Student: How does a binder grip a hydrophobic patch bordered by acidic side chains and exposed backbone? That is the problem at this site on a carrier domain-containing protein.

The target sequence is: MDIPRSFRKTLLAHLPYAVNEDFTAADDLAALGLNSMGLVQLLTDLEETFGLELPDELITEETFATAGSLWATVAELVPAGQFSDA

The starting minibinder is: SNFKYVILFLRMLLAYGASVEEIREQMEMFVDWLEDRLANSPPDPDDPIIREAIDEMKRIIEEADKMTLEEMREMVKELLEKLEEYRRENN

Modelled complex:
Amino acid sequence: MDIPRSFRKTLLAHLPYAVNEDFTAADDLAALGLNSMGLVQLLTDLEETFGLELPDELITEETFATAGSLWATVAELVPAGQFSDA
Amino acid sequence: SNFKYVILFLRMLLAYGASVEEIREQMEMFVDWLEDRLANSPPDPDDPIIREAIDEMKRIIEEADKMTLEEMREMVKELLEKLEEYRRENN
């Protein structure tokens, strides 16, 4: 699954170990440096940037395990037109 | 409401926290962030329970050097369970 560039840009800002913007959907977010505080900051950034609100039942370890699982969860909540590849 | 961020933080802290020092450091940063966020947010009915959670997190931080990792994780888990019970009662 291709992760939109706008989502990748937002996510990359919270991944201190993602070298040269090079990560894939399968990459473990914790291995890229995302910790508990970083998760809170990422969630607030996503909600403000894309006008979404993540339901409590989706705030789980599985949702935030990989870039792909996070994208899949967010993509279900927001119309496709909200994410620019520019 | 800022309540969901407290739940998210505590759940992930239990999942990721590898040491007493790491948990303490993350909790210190979160408390600072949360207090600033509350000061810049409109009043919300959940604010009192969030402030209780802040007080408990500060107590855990203060006592961190006297705890094992398992003891600290248990205190964090107990706080999370209290907040989850609050949500069920006030949903």

Tutor: It has to cover nonpolar surface while accommodating the polar groups nearby. Every structure and outcome here is a computed prediction, with no binding measured.

Student: What does the first trial, K4Y/L13V/R37E, do?

Tutor: It is predicted to diminish binding. The binder's Lys4 loses salt bridges to target Glu47 and Glu53, and Val13 hardly reaches target Ser36. Position 37 now faces target Glu48 with a like charge, so poorer electrostatics probably contribute.

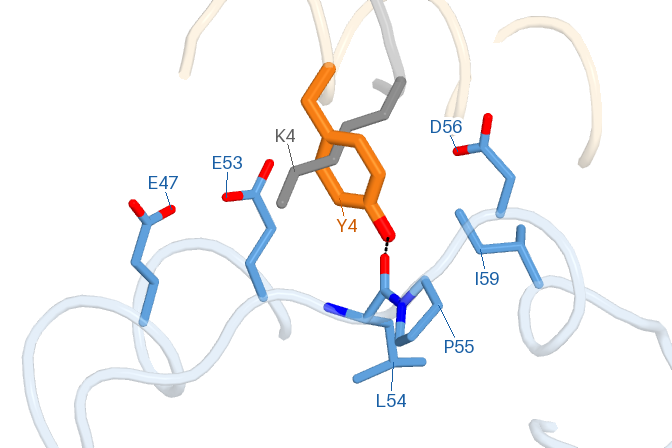
K4Y near target Glu47, Glu53 and Ile59, with the old side chain gray, the new orange and target residues blue. These views use one predicted model apiece and draw its polar contacts as dashes; the text follows the consensus of the predictions, so the two can differ.

Student: And E22A/R24K/P48A?

Tutor: This trial is predicted to be neutral. None of these positions steadily contacts the target before or after. The starting design stays as the parent sequence, which is replaced only by an improvement.

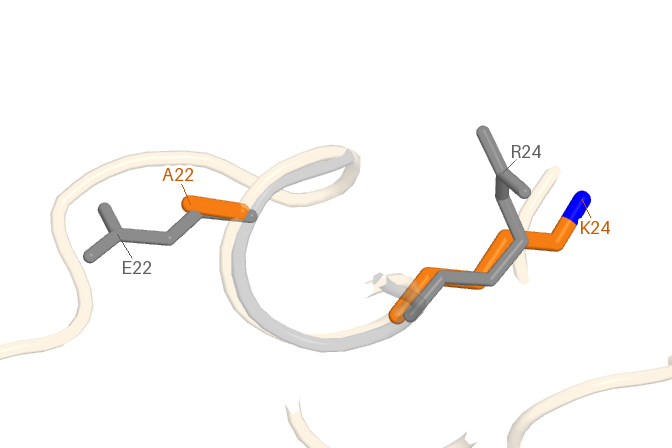
E22A/R24K, with no target residue near enough to draw.

Student: What about M12F/Q26F/M29Y?

Tutor: The calculation disfavors it. Tyr29 still lies against target Met37, but Phe26 cannot make glutamine's hydrogen bonds to the backbone of target Ser36 and Met37. Binder positions 12 and 13 also lose their backbone bonds to Ser36, suggesting that the rings disrupt a polar network.

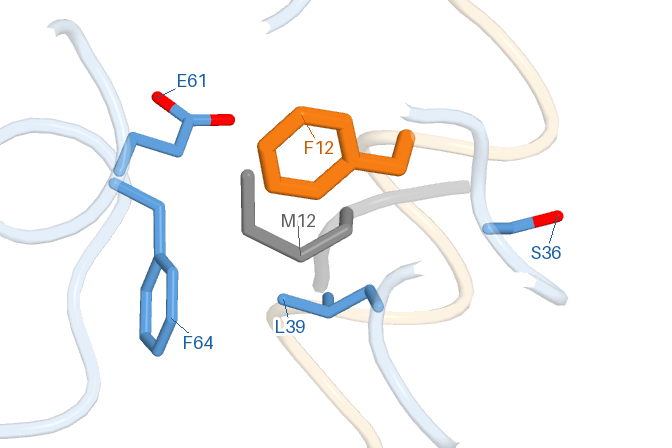
M12F beside target Ser36, Leu39 and Glu61.

Student: How does L8A/Y16W/S19T fare?

Tutor: It is predicted to boost binding and becomes the parent sequence. Trp16 keeps tyrosine's contacts with target Asn35 and Leu39, trading Ala30 for Leu34 and Phe64. Ala8 retains only target Ile59 among leucine's partners, and loop residue Thr19 makes no lasting contact. The broader ring may be responsible, but no swap is isolated.

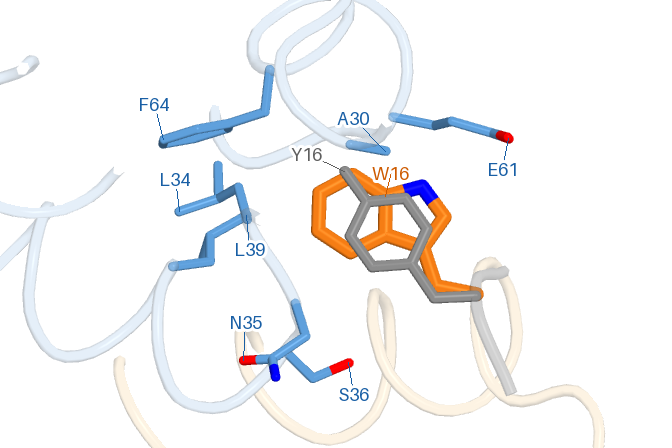
Y16W among target Leu34, Asn35, Leu39 and Phe64.

Student: What follows from F9M/R11K/L13F?

Tutor: A predicted loss. Met9 keeps phenylalanine's partners, but Lys11 drops arginine's hydrogen bonds to the backbone of target Asp56 and Ile59. Binder positions 12 and 13 also stop bonding to target Ser36, so lost polar contacts are a plausible cause.

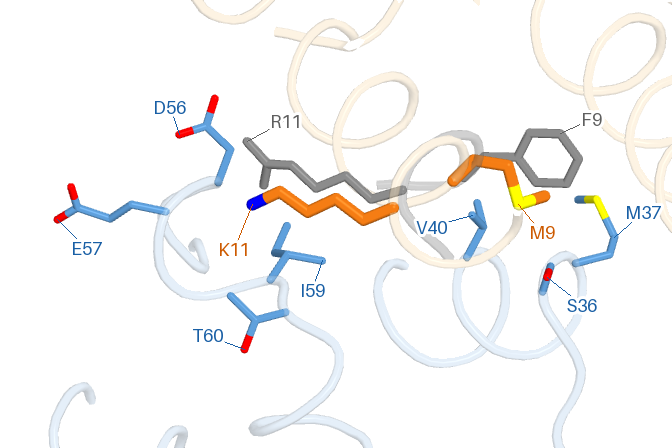
F9M/R11K near target Ser36, Val40, Asp56 and Ile59.

Student: And Y5N/M12S/M29I?

Tutor: Predicted binding is about unchanged, so the parent sequence stands. Asn5 touches target Val40 instead of Leu43, Thr44 and Glu47. Ser12 covers less surface but adds a hydrogen bond to target Ser36, and Ile29 still meets target Met37. New contacts from binder Lys4 may help offset the losses.

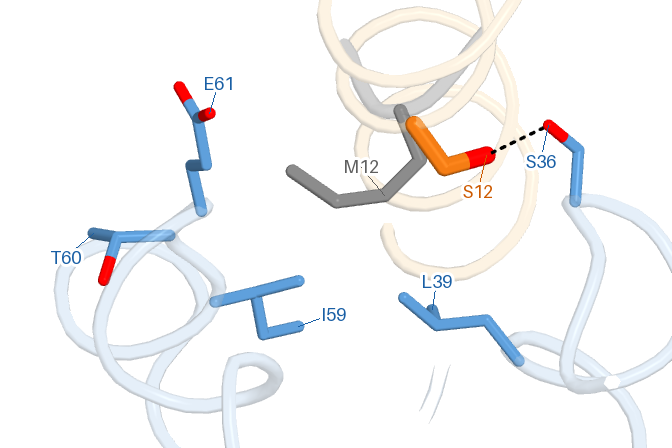
M12S near target Ser36, Leu39 and Glu61.

Student: What does K4H/Y5M/L13F do?

Tutor: It is predicted to be deleterious. His4 hydrogen-bonds to target Glu47 and Asp56 but lacks the salt bridge, while Met5 loses tyrosine's bond to that same Glu47. Phe13 keeps only its backbone bond to target Ser36. Poorer pairing with Glu47 could explain this.

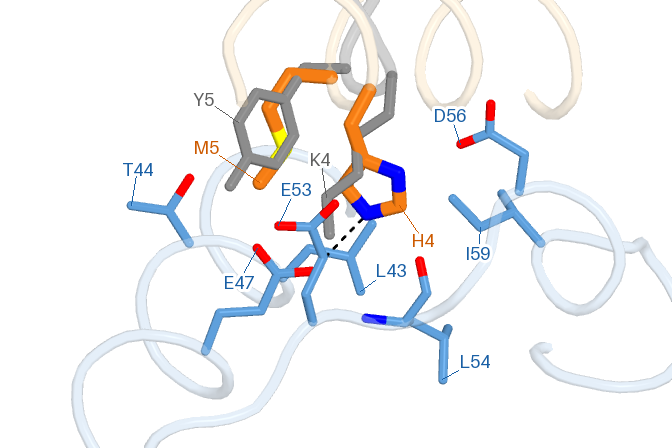
K4H/Y5M near target Leu43, Glu47 and Asp56.

Student: What about R11M/M12A/F30M?

Tutor: The calculation favors it, and these swaps join the parent sequence. Met11 exchanges arginine's backbone hydrogen bonds for packing along target Ile59, Thr60 and Glu61. Ala12 loses its backbone bond but still fits against target Ser36 and Leu39, while Met30 retains target Met37 and Val40. Met11 seems to take over surface that binder Met12 vacates, though the credit cannot be divided.

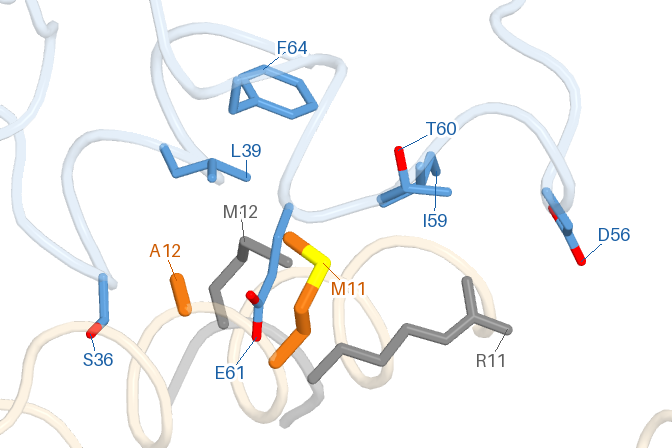
R11M/M12A near target Ser36, Leu39, Ile59, Thr60 and Glu61.

Student: How does K4F/W16S/W33Q compare?

Tutor: It brings a large predicted loss. Phe4 offers only packing where lysine bonds to target Glu47 and Leu54. Ser16 abandons tryptophan's patch at target Ala30, Leu34, Asn35 and Leu39, and Gln33 merely grazes target Met37 and Val40. The polar and nonpolar losses probably compound.

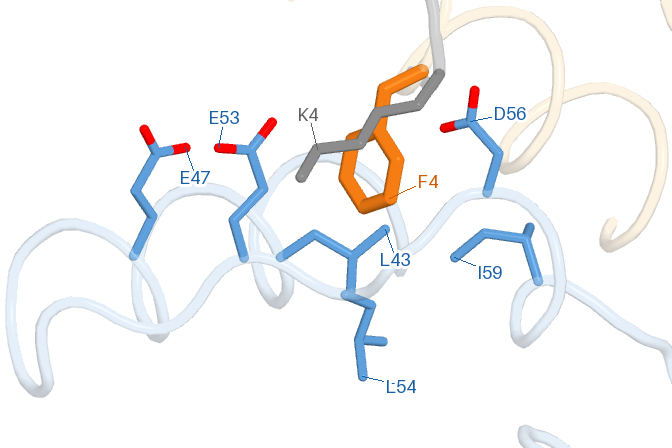
K4F near target Leu43, Glu47, Leu54 and Ile59.

Student: And L13T/M30W/W33K?

Tutor: The calculation is roughly indifferent, and the swaps are not kept. Thr13 loses the backbone bond to target Ser36, and Lys33 keeps target Met37 but releases Val40 and Thr44. Trp30 still covers target Met37 and Val40, perhaps compensating for the missing ring.

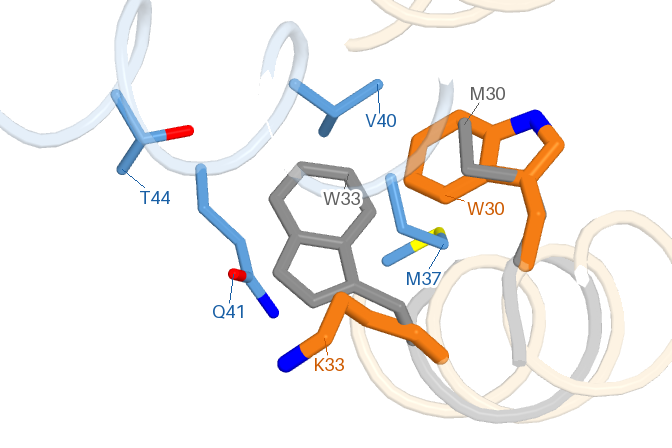
M30W/W33K beside target Met37, Val40 and Thr44.

Student: What happens with A8S/M11N/Q26L?

Tutor: Binding is predicted to diminish. Binder position 8 remains marginal, but Asn11 lets go of target Ile59, Thr60 and Glu61. Leu26 still touches target Asn35, yet its side chain cannot hydrogen-bond to the neighboring backbone. Either loss could matter.

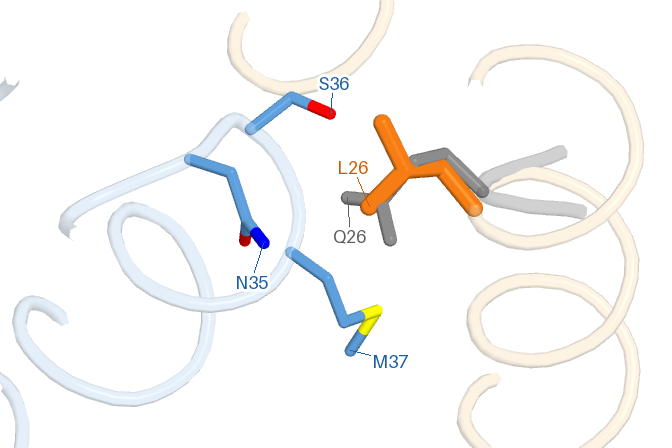
Q26L beside target Asn35, Ser36 and Met37.

Student: What about M11Y/W16H/M29V?

Tutor: This trial is strongly disfavored by the calculation. Tyr11 and Val29 keep their predecessors' partners. His16 bonds to the backbone of target Leu34 but loses Ala30 and Leu39, which points toward the smaller ring. Binder Asp46 also approaches target Asp56, possibly adding repulsion.

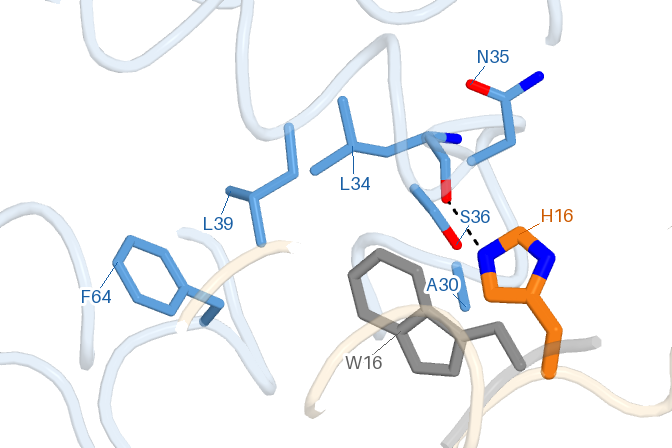
W16H near target Ala30, Leu34, Asn35 and Leu39.

Student: And K4E/F9D/A15S?

Tutor: These swaps are predicted to be deleterious. Glu4 forfeits the salt bridge to target Glu47 and sits near Glu53. Asp9 hydrogen-bonds to target Ser36 but leaves Met37 and Val40, while Ser15 still touches target Glu61. Added carboxylates probably suit neither the acidic rim nor the greasy center.

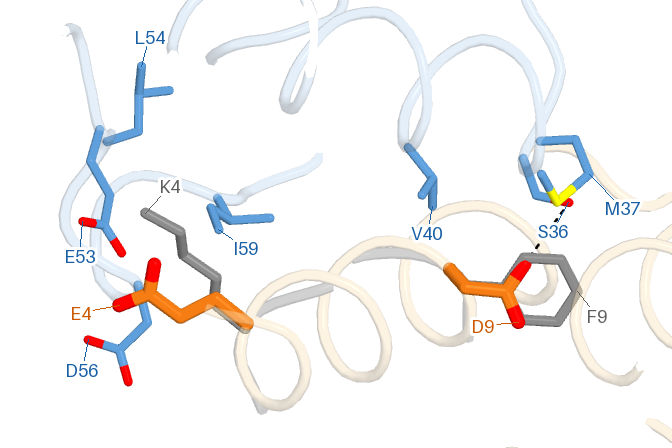
K4E/F9D near target Ser36, Val40 and Glu53.

Student: How does M11R/W16F/W33F fare?

Tutor: The outcome is a predicted loss. Phe33 preserves tryptophan's partners, but Arg11 only brushes target Asp56 and Ile59. Phe16 meets target Asn35 and Ser36 while losing Ala30, Leu34 and Leu39. Reduced packing at binder positions 11 and 16 is the likelier cause.

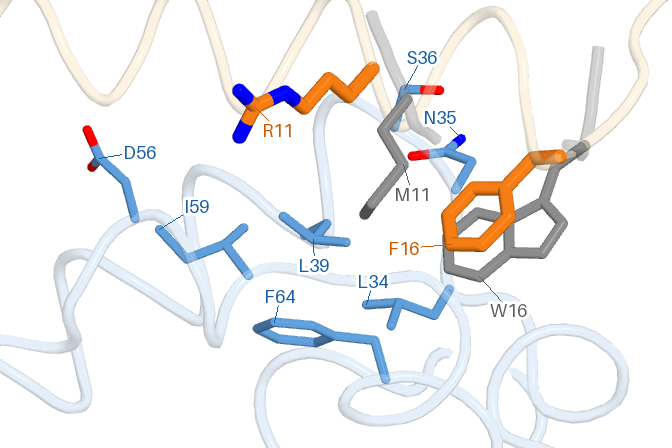
M11R/W16F near target Asn35, Ser36, Asp56 and Ile59.

Student: What does A8L/M11R/W16L do?

Tutor: It is predicted to diminish binding sharply. Leu8 fills in against target Leu39, Leu43 and Ile59, and Arg11 trades packing for a bond to the backbone of target Ile59. Leu16 retains only target Asn35, and binder Lys4 loses its bond to target Leu54. The added bulk at position 8 apparently cannot compensate.

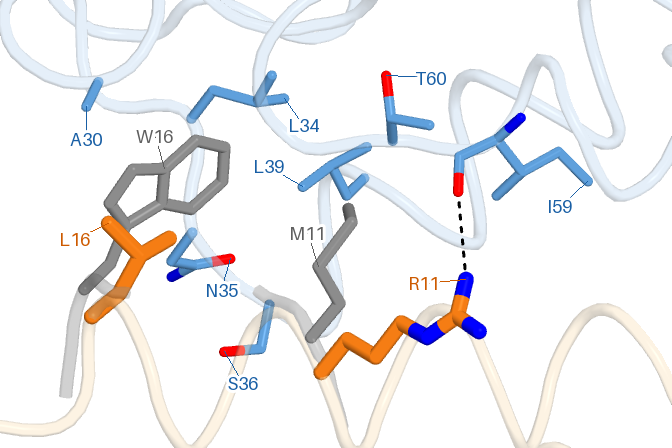
M11R/W16L near target Leu34, Asn35, Leu39 and Ile59.

Student: And F3Q/K4H/M29I?

Tutor: The calculation disfavors it. Gln3 loses a faint touch on target Asp56, and Ile29 keeps target Met37. His4 again substitutes hydrogen bonds for the salt bridge to target Glu47, suggesting that mostly uncharged histidine is a poor stand-in for lysine.

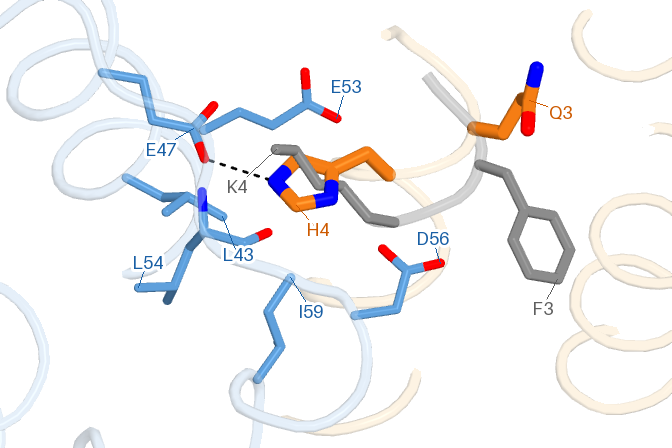
F3Q/K4H near target Glu47, Leu54 and Asp56.

Student: Which design is best overall?

Tutor: The one carrying L8A/R11M/M12A/Y16W/S19T/F30M, with a large predicted gain over the start and a confidently modelled interface.

Its sequence is: SNFKYVIAFLMALLAWGATVEEIREQMEMMVDWLEDRLANSPPDPDDPIIREAIDEMKRIIEEADKMTLEEMREMVKELLEKLEEYRRENN

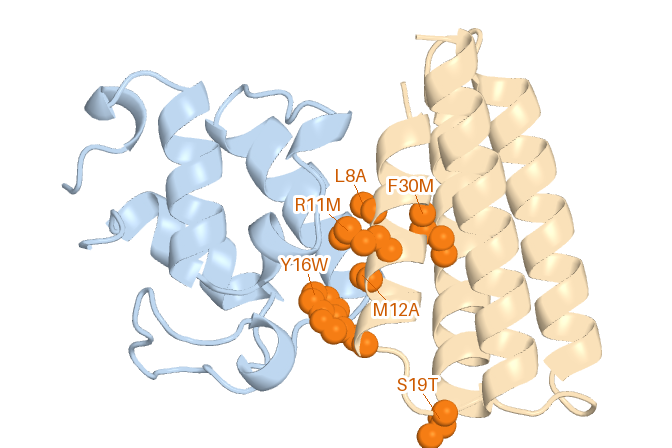
The final complex, with the target pale blue, the binder pale orange and side chains that differ from the start as orange spheres.

Student: What does this target want from a binder?

Tutor: Because swaps come in groups, individual roles are inferred. On the binder's first helix, the predictions favor positively charged Lys4 against target Glu47, hydrophobic Phe9 over target Met37 and Val40, and Met11 along target Ile59 through Glu61, paired with a small binder Ala12. They also favor broad Trp16 across target Leu34, Asn35 and Leu39; every large loss includes its replacement.

On the second helix, they favor Gln26 hydrogen-bonding to the target backbone, with hydrophobic cover for target Met37 from binder positions 29, 30 and 33, where identity seems more flexible. They disfavor acids facing the acidic rim, uncharged residues at position 4, smaller side chains at 16, and nonpolar ones at 26.